User: The target is a glutaredoxin domain-containing protein from Arcella intermedia: MTSPDSFIQETLNAHPVVVFSKSWCGYCTRVKGLFTKIGVTYHDVDLEKVSNGSGIQQTLKKMTGQSTVPSVWIGKKFVGGCDDTHRLHSNGKLKELLQNAQVSSNL

The starting nanobody, numbered sequentially along the chain, is: QVKLEESGGGSVQTGGSLRLTCAASGRTSSTYSMGWFRQAPGKEREFVSGINPNGYPTGYADSVKGRFTISRDNAKNTVDLQMNSLKPEDTAIYYCAARSRGAIIVDPEDVDYWGQGTQVTVSS

Structure prediction before any mutation:
């Protein structure tokens, strides 16, 4: 069984855009909707479906100081939550992050 | 509370180098995002560079890409900005910035703690 830290590192290494989420979370739906709208392929980790989702969420808190979902990561960099991601989009910085991570988008 | 103190500012000729250091004291955390902003005369404070809690740079302003490098040392609670190939347009007051969580810093709204600023002057 993979430790939460190993799972997170493997996930971030394998996917340039990662959203740690919960299916009931409206903010998670909004940020995923943003990525879909701008043509970004993202990897969704549903913390209620994966093994030891609570341990993963606790590890994300230890890494970032944020315990909430969504937890948005681009190019292994922690962006923040839904509001953080949308604000980056509105000021053009999300496009820059995606380009630096070599992620295709409609931006 | 968190106190941020910049050092390393000064005057240098075009093409020169400076290294700024921001020392954090008080209640500090390895989970803070950190960064540098600058304010030239008559202009608003602008983003220069940011860095994740784990030491990965999160971005650079287009005007400084390839010339400036941000780094951090969590054991010393410091963040450095190595500034190479300096130009007169880099002249500004440089401010250390911290966010009390690891989310990315890209503009002043993200910043919870500011340093006092250090002057960098680049002459022709």
């Amino acid at each position: 069984m993979t430790s939460p830290d190993s799972f997170i590192q493997e996930t971030l290494n394998a996917h340039p855009v990662v959203v740690f989420s919960k299916s009931w979370c409206g903010y998670c739906t909004r940020v995923k909707g943003l990525f879909t709208k701008i043509g970004v392929t993202y990897h969704d980790v549903d913390l209620e479906k994966v093994s030891n989702g609570s341990g993963i969420q606790q590890t994300l808190k230890k890494m970032t100081g944020q315990s909430t979902v969504p937890s948005v990561w681009i190019g292994k960099k922690f962006v923040g939550g839904c509001d953080d991601t949308h604000r980056l989009h509105s000021n053009g910085k999300l496009k820059e992050l995606l380009q630096n991570a070599q992620v295709s988008s409609n931006l | 509370q968190v106190k941020l103190e910049e050092s390393g500012g000064g005057s240098v000729q075009t093409g020169g180098s400076l290294r700024l250091t921001c020392a954090a004291s008080g209640r500090t955390s390895s989970t803070y995002s950190m960064g540098w902003f600058r304010q030239a005369p008559g202009k608003e404070r602008e983003f220069v560079s940011g860095i994740n809690p784990n030491g990965y740079p999160t971005g650079y302003a287009d005007s400084v890409k390839g010339r400036f490098t941000i780094s951090r040392d969590n054991a010393k609670n410091t963040v450095d900005l190595q500034m190479n190939s300096l130009k007169p347009e880099d002249t500004a007051i440089y401010y250390c910035a911290a966010r009390s969580r690891g989310a990315i810093i890209v503009d002043p709204e993200d910043v919870d703690y500011w340093g006092q600023g250090t002057q960098v002057t680049v002459s022709s």

Advisor: All structures and outcomes here are computed predictions, untested by experiment.

User: The first step is A103F/D107E in CDR3. Binder A103 rests against target F78, while binder D107 forms a salt bridge with target R87 and a hydrogen bond with N91. What happens?

Advisor: Predicted affinity falls sharply, so the starting design remains the incumbent. No reliable pose emerges. Phenylalanine may crowd the target's strand, or the longer glutamate may misplace its charge.

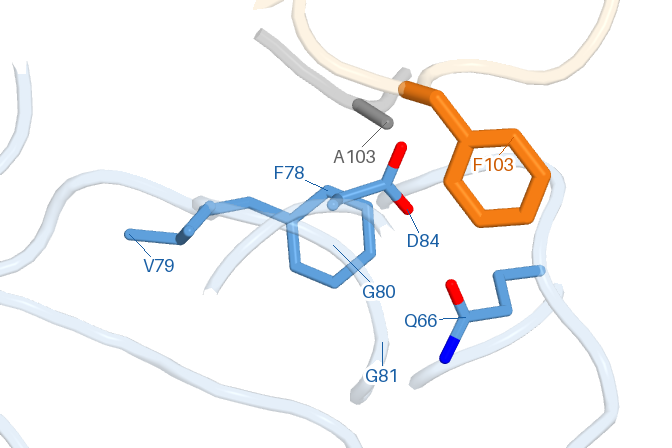
A103F near target F78, V79 and G80, with the old side chain gray, the new one orange and target residues blue. Here and below, any dashes link polar atoms that lie close in one sampled model; some don't hold up in repeat predictions, and the text doesn't count them.

User: What about R101I? This CDR3 arginine hydrogen-bonds to target Q66 and pairs with D84.

Advisor: The modelled interface improves, and R101I joins the incumbent. Isoleucine gives up both polar contacts and lies against G65 in a target loop. A compact nonpolar group may suit this spot better than a flexible, charged one that is costly to strip of water.

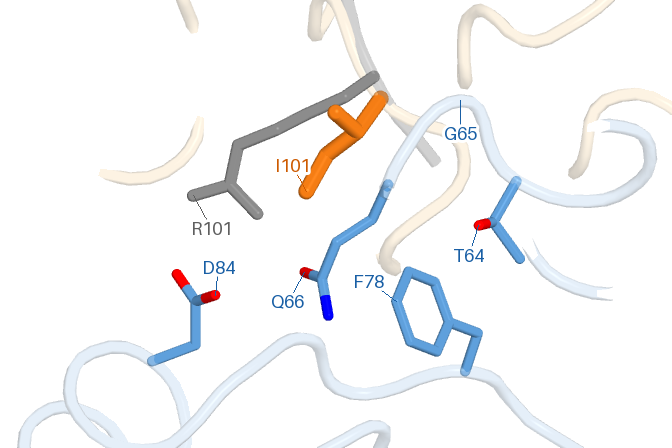
R101I with target G65, Q66 and D84.

User: Next is E109R. In the incumbent, this CDR3 glutamate lies against target R87 and forms a salt bridge with it.

Advisor: The predicted effect is strongly negative, and E109 stays. The model cannot place the variant with confidence, plausibly because the charge reversal turns attraction to R87 into repulsion.

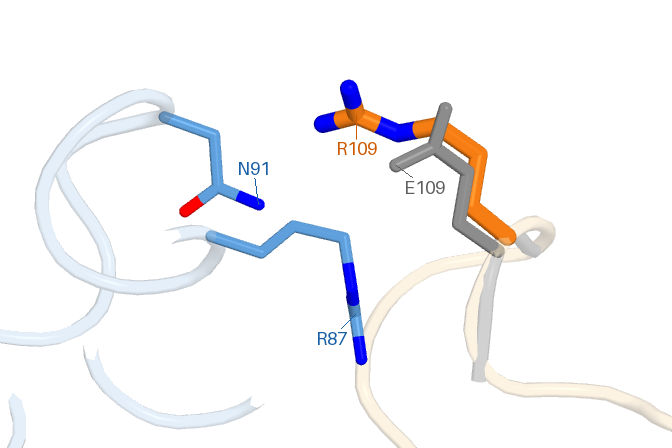
E109R laid onto the earlier design's pose, with target R87 and N91.

User: How does A103F/V106T fare? Binder A103 contacts target F78, and V106, also in CDR3, nestles against target L88 and K93.

Advisor: It is expected to reduce affinity greatly and is dropped. Again there is no dependable pose. A103F is common to this step and the first, which casts suspicion on it, but threonine also brings a hydroxyl to a largely nonpolar contact.

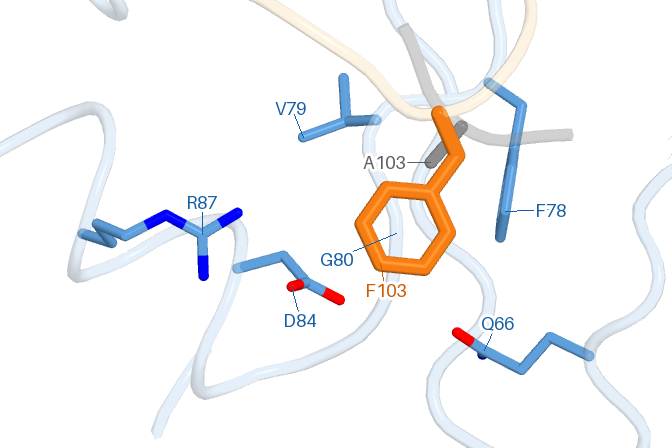
A103F with target F78, V79 and D84.

User: And G102W? This CDR3 glycine makes a backbone-to-backbone hydrogen bond with target T64.

Advisor: The modelled interface deteriorates badly, so glycine stays. No convincing complex forms. With the two backbones so close, there is probably little room for tryptophan.

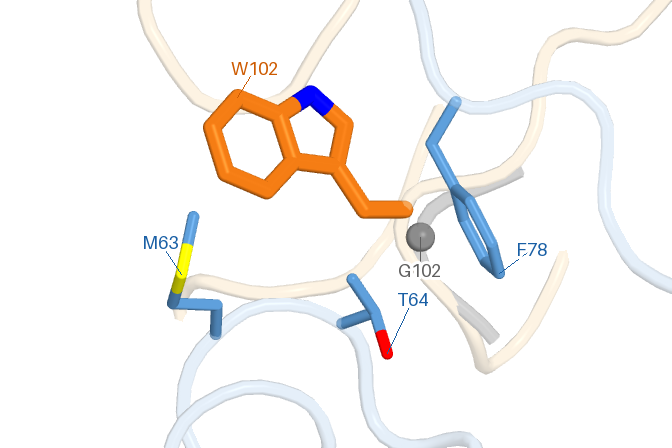
G102W with target M63, T64 and F78.

User: What does G102M do at that same backbone contact with target T64?

Advisor: It is predicted to weaken binding, though less than tryptophan, and is not kept. Methionine preserves the hydrogen bond and adds side-chain contact with T64. Both results suggest that the loop needs glycine's small size or backbone freedom.

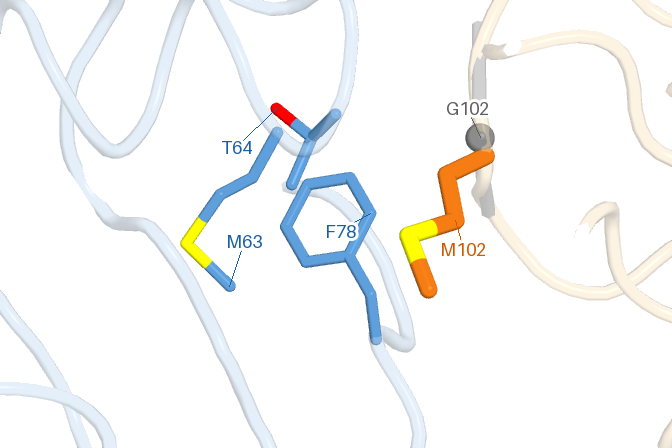
G102M with target M63, T64 and F78.

User: Now I101T/A103I. Binder I101 lies against target G65, and A103 against target F78.

Advisor: Predicted affinity falls, leaving the incumbent unchanged. T101 only grazes target T64 and Q66, while I103 reaches target Q66, F78, G80 and D84. Binder T31 gains contact with target M63 and binder Y56 with target K76, but binder D107 loses its hydrogen bond to target N91. The extra bulk may shift the binder, though the two mutations cannot be separated.

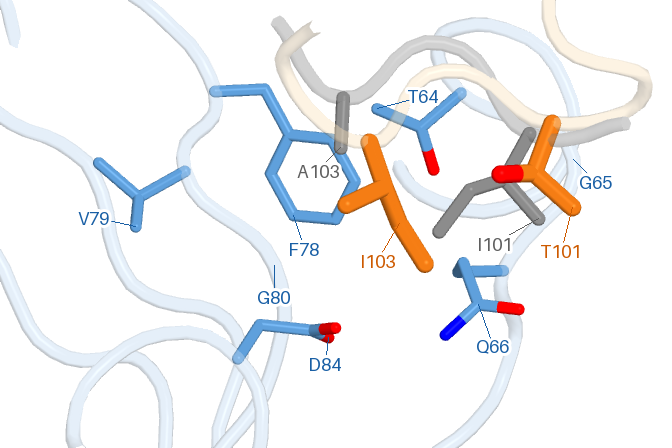
I101T/A103I with target T64, Q66, F78 and D84.

User: What of T58F/A103R? Binder T58, in CDR2, has a backbone hydrogen bond with target K77, and A103 sits on target F78.

Advisor: The pair is predicted to weaken binding severely and is discarded, with no trustworthy pose to inspect. Either larger side chain could obstruct the approach to the target's strand. Every enlargement at 103 has fared poorly, although always alongside another mutation.

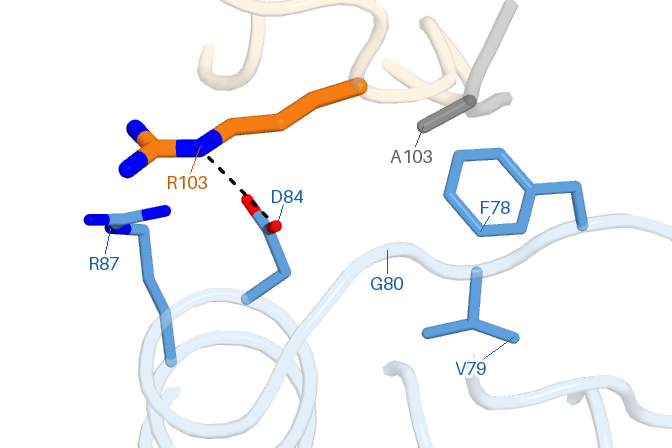
A103R with target F78, D84 and R87.

User: Consider R99Y/V106A. In CDR3, R99 forms a salt bridge with target D84 while lying near the like-charged R87. Binder V106 contacts target L88 and K93.

Advisor: Predicted affinity drops steeply, and the incumbent stands. The variant has no well-defined placement. Tyrosine cannot make the salt bridge and alanine offers less nonpolar surface, so either could be responsible.

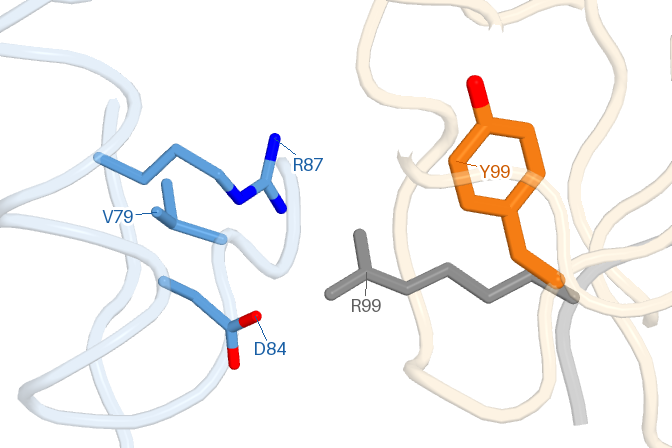
R99Y laid onto the earlier design's pose, with target V79, D84 and R87.

User: What about Y56E in CDR2? The tyrosine has no consistent contact with the target.

Advisor: The predicted effect is positive, and the incumbent now carries Y56E/R101I. Glutamate makes no consistent contact either, so the contacts do not explain the gain.

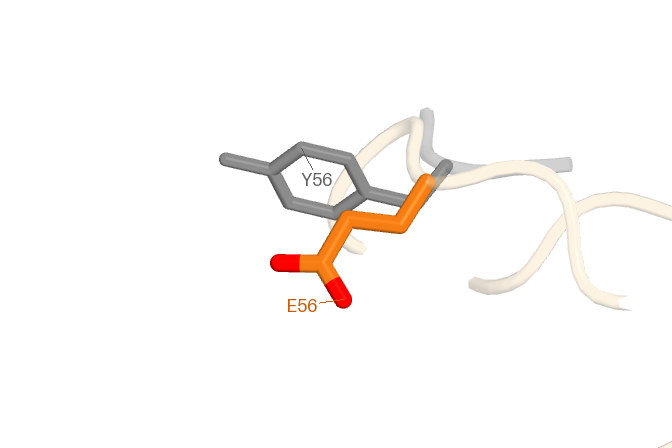
Y56E, with no target residue close enough to be drawn.

User: Then I101P. In this incumbent, the isoleucine only brushes target T64, G65, Q66 and F78.

Advisor: The modelled interface deteriorates greatly, so I101 remains. No credible pose is found. Proline restricts the backbone and may distort the neighboring G102, which bonds to target T64.

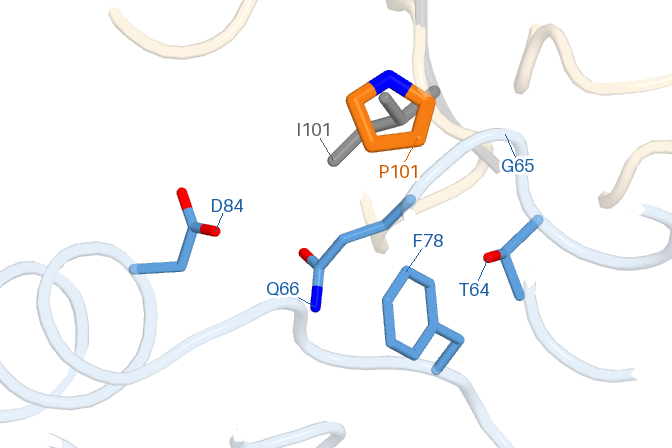
I101P laid onto the earlier design's pose, with target T64, G65, Q66 and F78.

User: And P53L? This CDR2 proline makes only glancing contact with target M63.

Advisor: Leucine is expected to reduce affinity substantially and is not adopted. It lightly touches target M63 and T64, too small a change to explain the result. Proline may be holding CDR2 in shape.

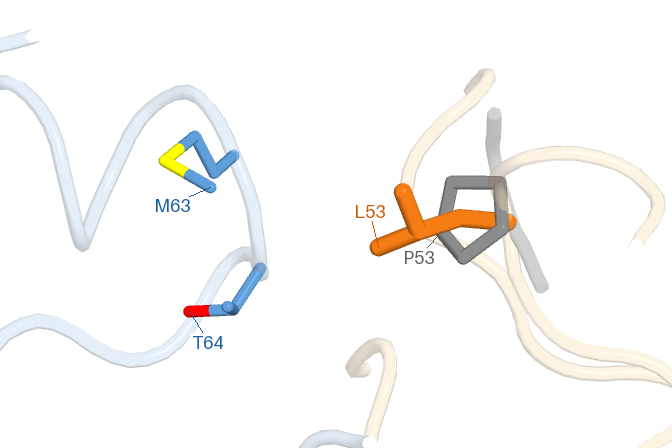
P53L with target M63 and T64.

User: Next is I104V/V106M in CDR3. Binder I104 contacts target K77 and L97, and its backbone hydrogen-bonds to that of F78. Binder V106 rests on target K93.

Advisor: Together they are predicted to strengthen binding, and both enter the incumbent. V104 keeps the K77 contact and the backbone bond but leaves L97. M106 spreads across target K93, E96 and L97, while binder D107 loses its salt bridge with target R87. Methionine's long, flexible side chain may cover this helical patch better, but neither mutation is tested alone.

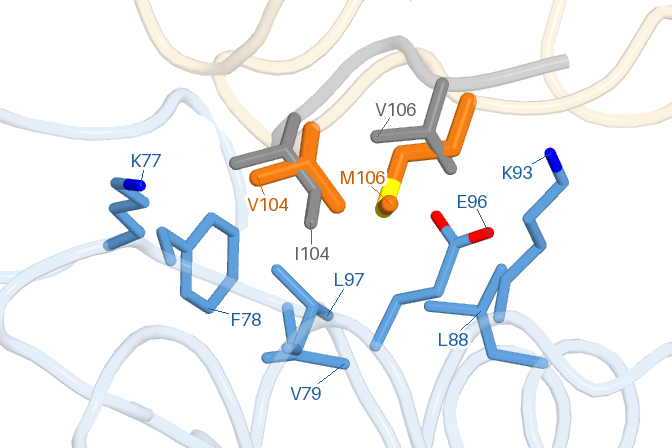
I104V/V106M with target K77, F78, K93, E96 and L97.

User: What happens with R99P? The binder's arginine still pairs with target D84, close to R87.

Advisor: Predicted affinity falls a long way, and R99 is retained. The model settles on no clear pose. Like tyrosine, proline removes the salt bridge, which suggests that this pairing matters, though it may also bend CDR3.

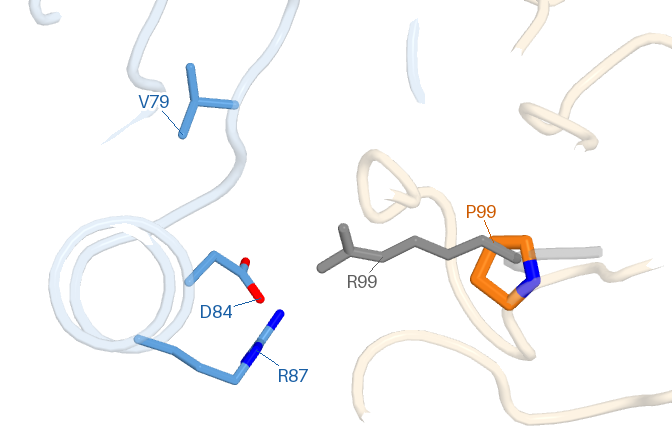
R99P laid onto the earlier design's pose, with target V79, D84 and R87.

User: How about I101R/M106V, restoring two starting residues? Binder I101 skims target T64, G65, Q66, F78 and D84, and M106 covers target K93, E96 and L97.

Advisor: The predicted effect is heavily negative, so the incumbent holds. R101 regains its hydrogen bond to target Q66 and its salt bridge with D84, while V106 reaches only target K93. This agrees with the earlier preference for isoleucine, but the lost packing at 106 may contribute too.

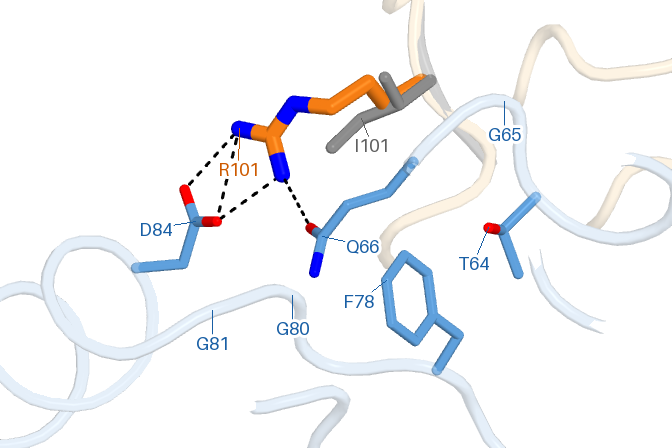
I101R with target G65, Q66 and D84.

User: And D107N? The binder's aspartate now has just a faint contact with target N91.

Advisor: It is predicted to weaken binding markedly, so D107 stays. Asparagine hydrogen-bonds to the backbone of target M63, on another part of the surface, which suggests that the binder has moved. The negative charge may help orient CDR3 even without a steady salt bridge.

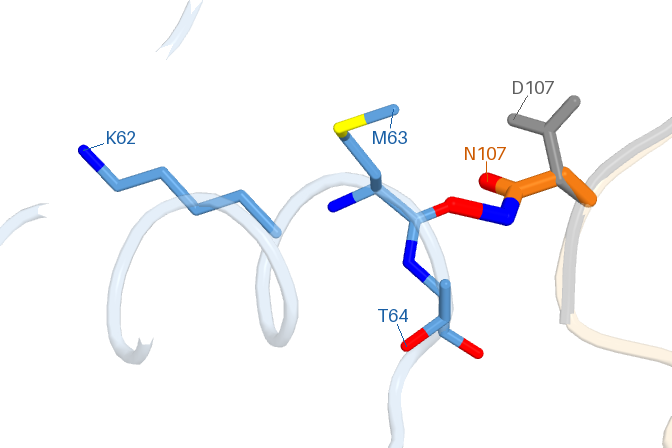
D107N, with the old binder laid onto the new pose, near target K62, M63 and T64.

User: What about T31P/T58R? Binder T31, in CDR1, lies against target T64 and G65, and binder T58 against target K77.

Advisor: The modelled interface deteriorates considerably, and neither mutation is kept. P31 retains both contacts and adds target M63, and R58 still touches target K77. Proline might strain CDR1, or arginine might repel the lysine; this step cannot tell which.

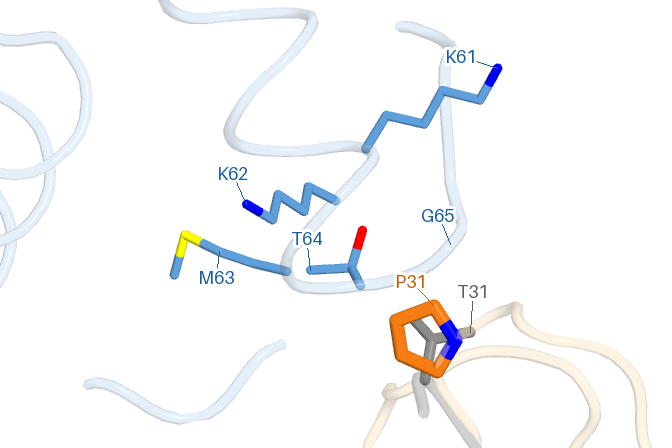
T31P with target M63, T64 and G65.

User: Which design is best overall, and what does this target want from a binder?

Advisor: The best carries Y56E/R101I/I104V/V106M, with a confidently modelled interface and predicted affinity far above the start: QVKLEESGGGSVQTGGSLRLTCAASGRTSSTYSMGWFRQAPGKEREFVSGINPNGEPTGYADSVKGRFTISRDNAKNTVDLQMNSLKPEDTAIYYCAARSIGAVIMDPEDVDYWGQGTQVTVSS

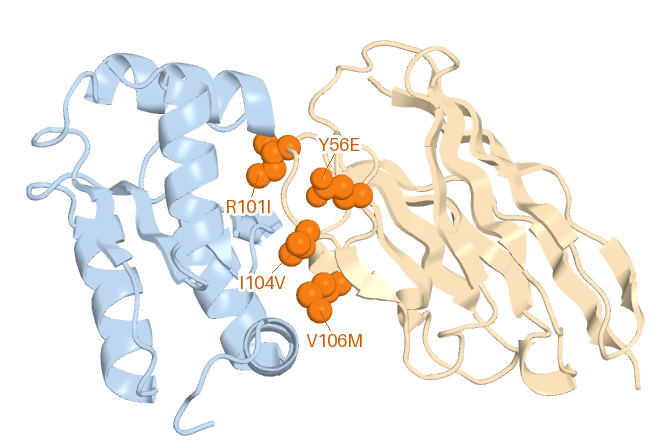
The final complex, with the target pale blue, the binder pale orange and side chains that differ from the start as orange spheres.

The predictions favor an interface carried mainly by CDR3. Binder G102 and V104 form backbone bonds to target T64 and F78, with a small alanine between them. Nonpolar side chains suit the positions on either side: isoleucine at 101 and, paired with V104, methionine at 106 against target K93, E96 and L97.

They also favor complementary charges, with binder R99 facing target D84, and binder E109 and D110 beside target R87. Binder D107 is best left acidic. Outside CDR3, binder T31 rests on target T64 and G65, and binder T58 on target K77. Binder P53 and E56 are preferred for reasons the contacts leave open.

The models argue against side chains at 102, a positive charge at 109, proline at 99 or 101 and, less certainly, bulk at 103. Extra contacts alone do not ensure higher predicted affinity on this surface.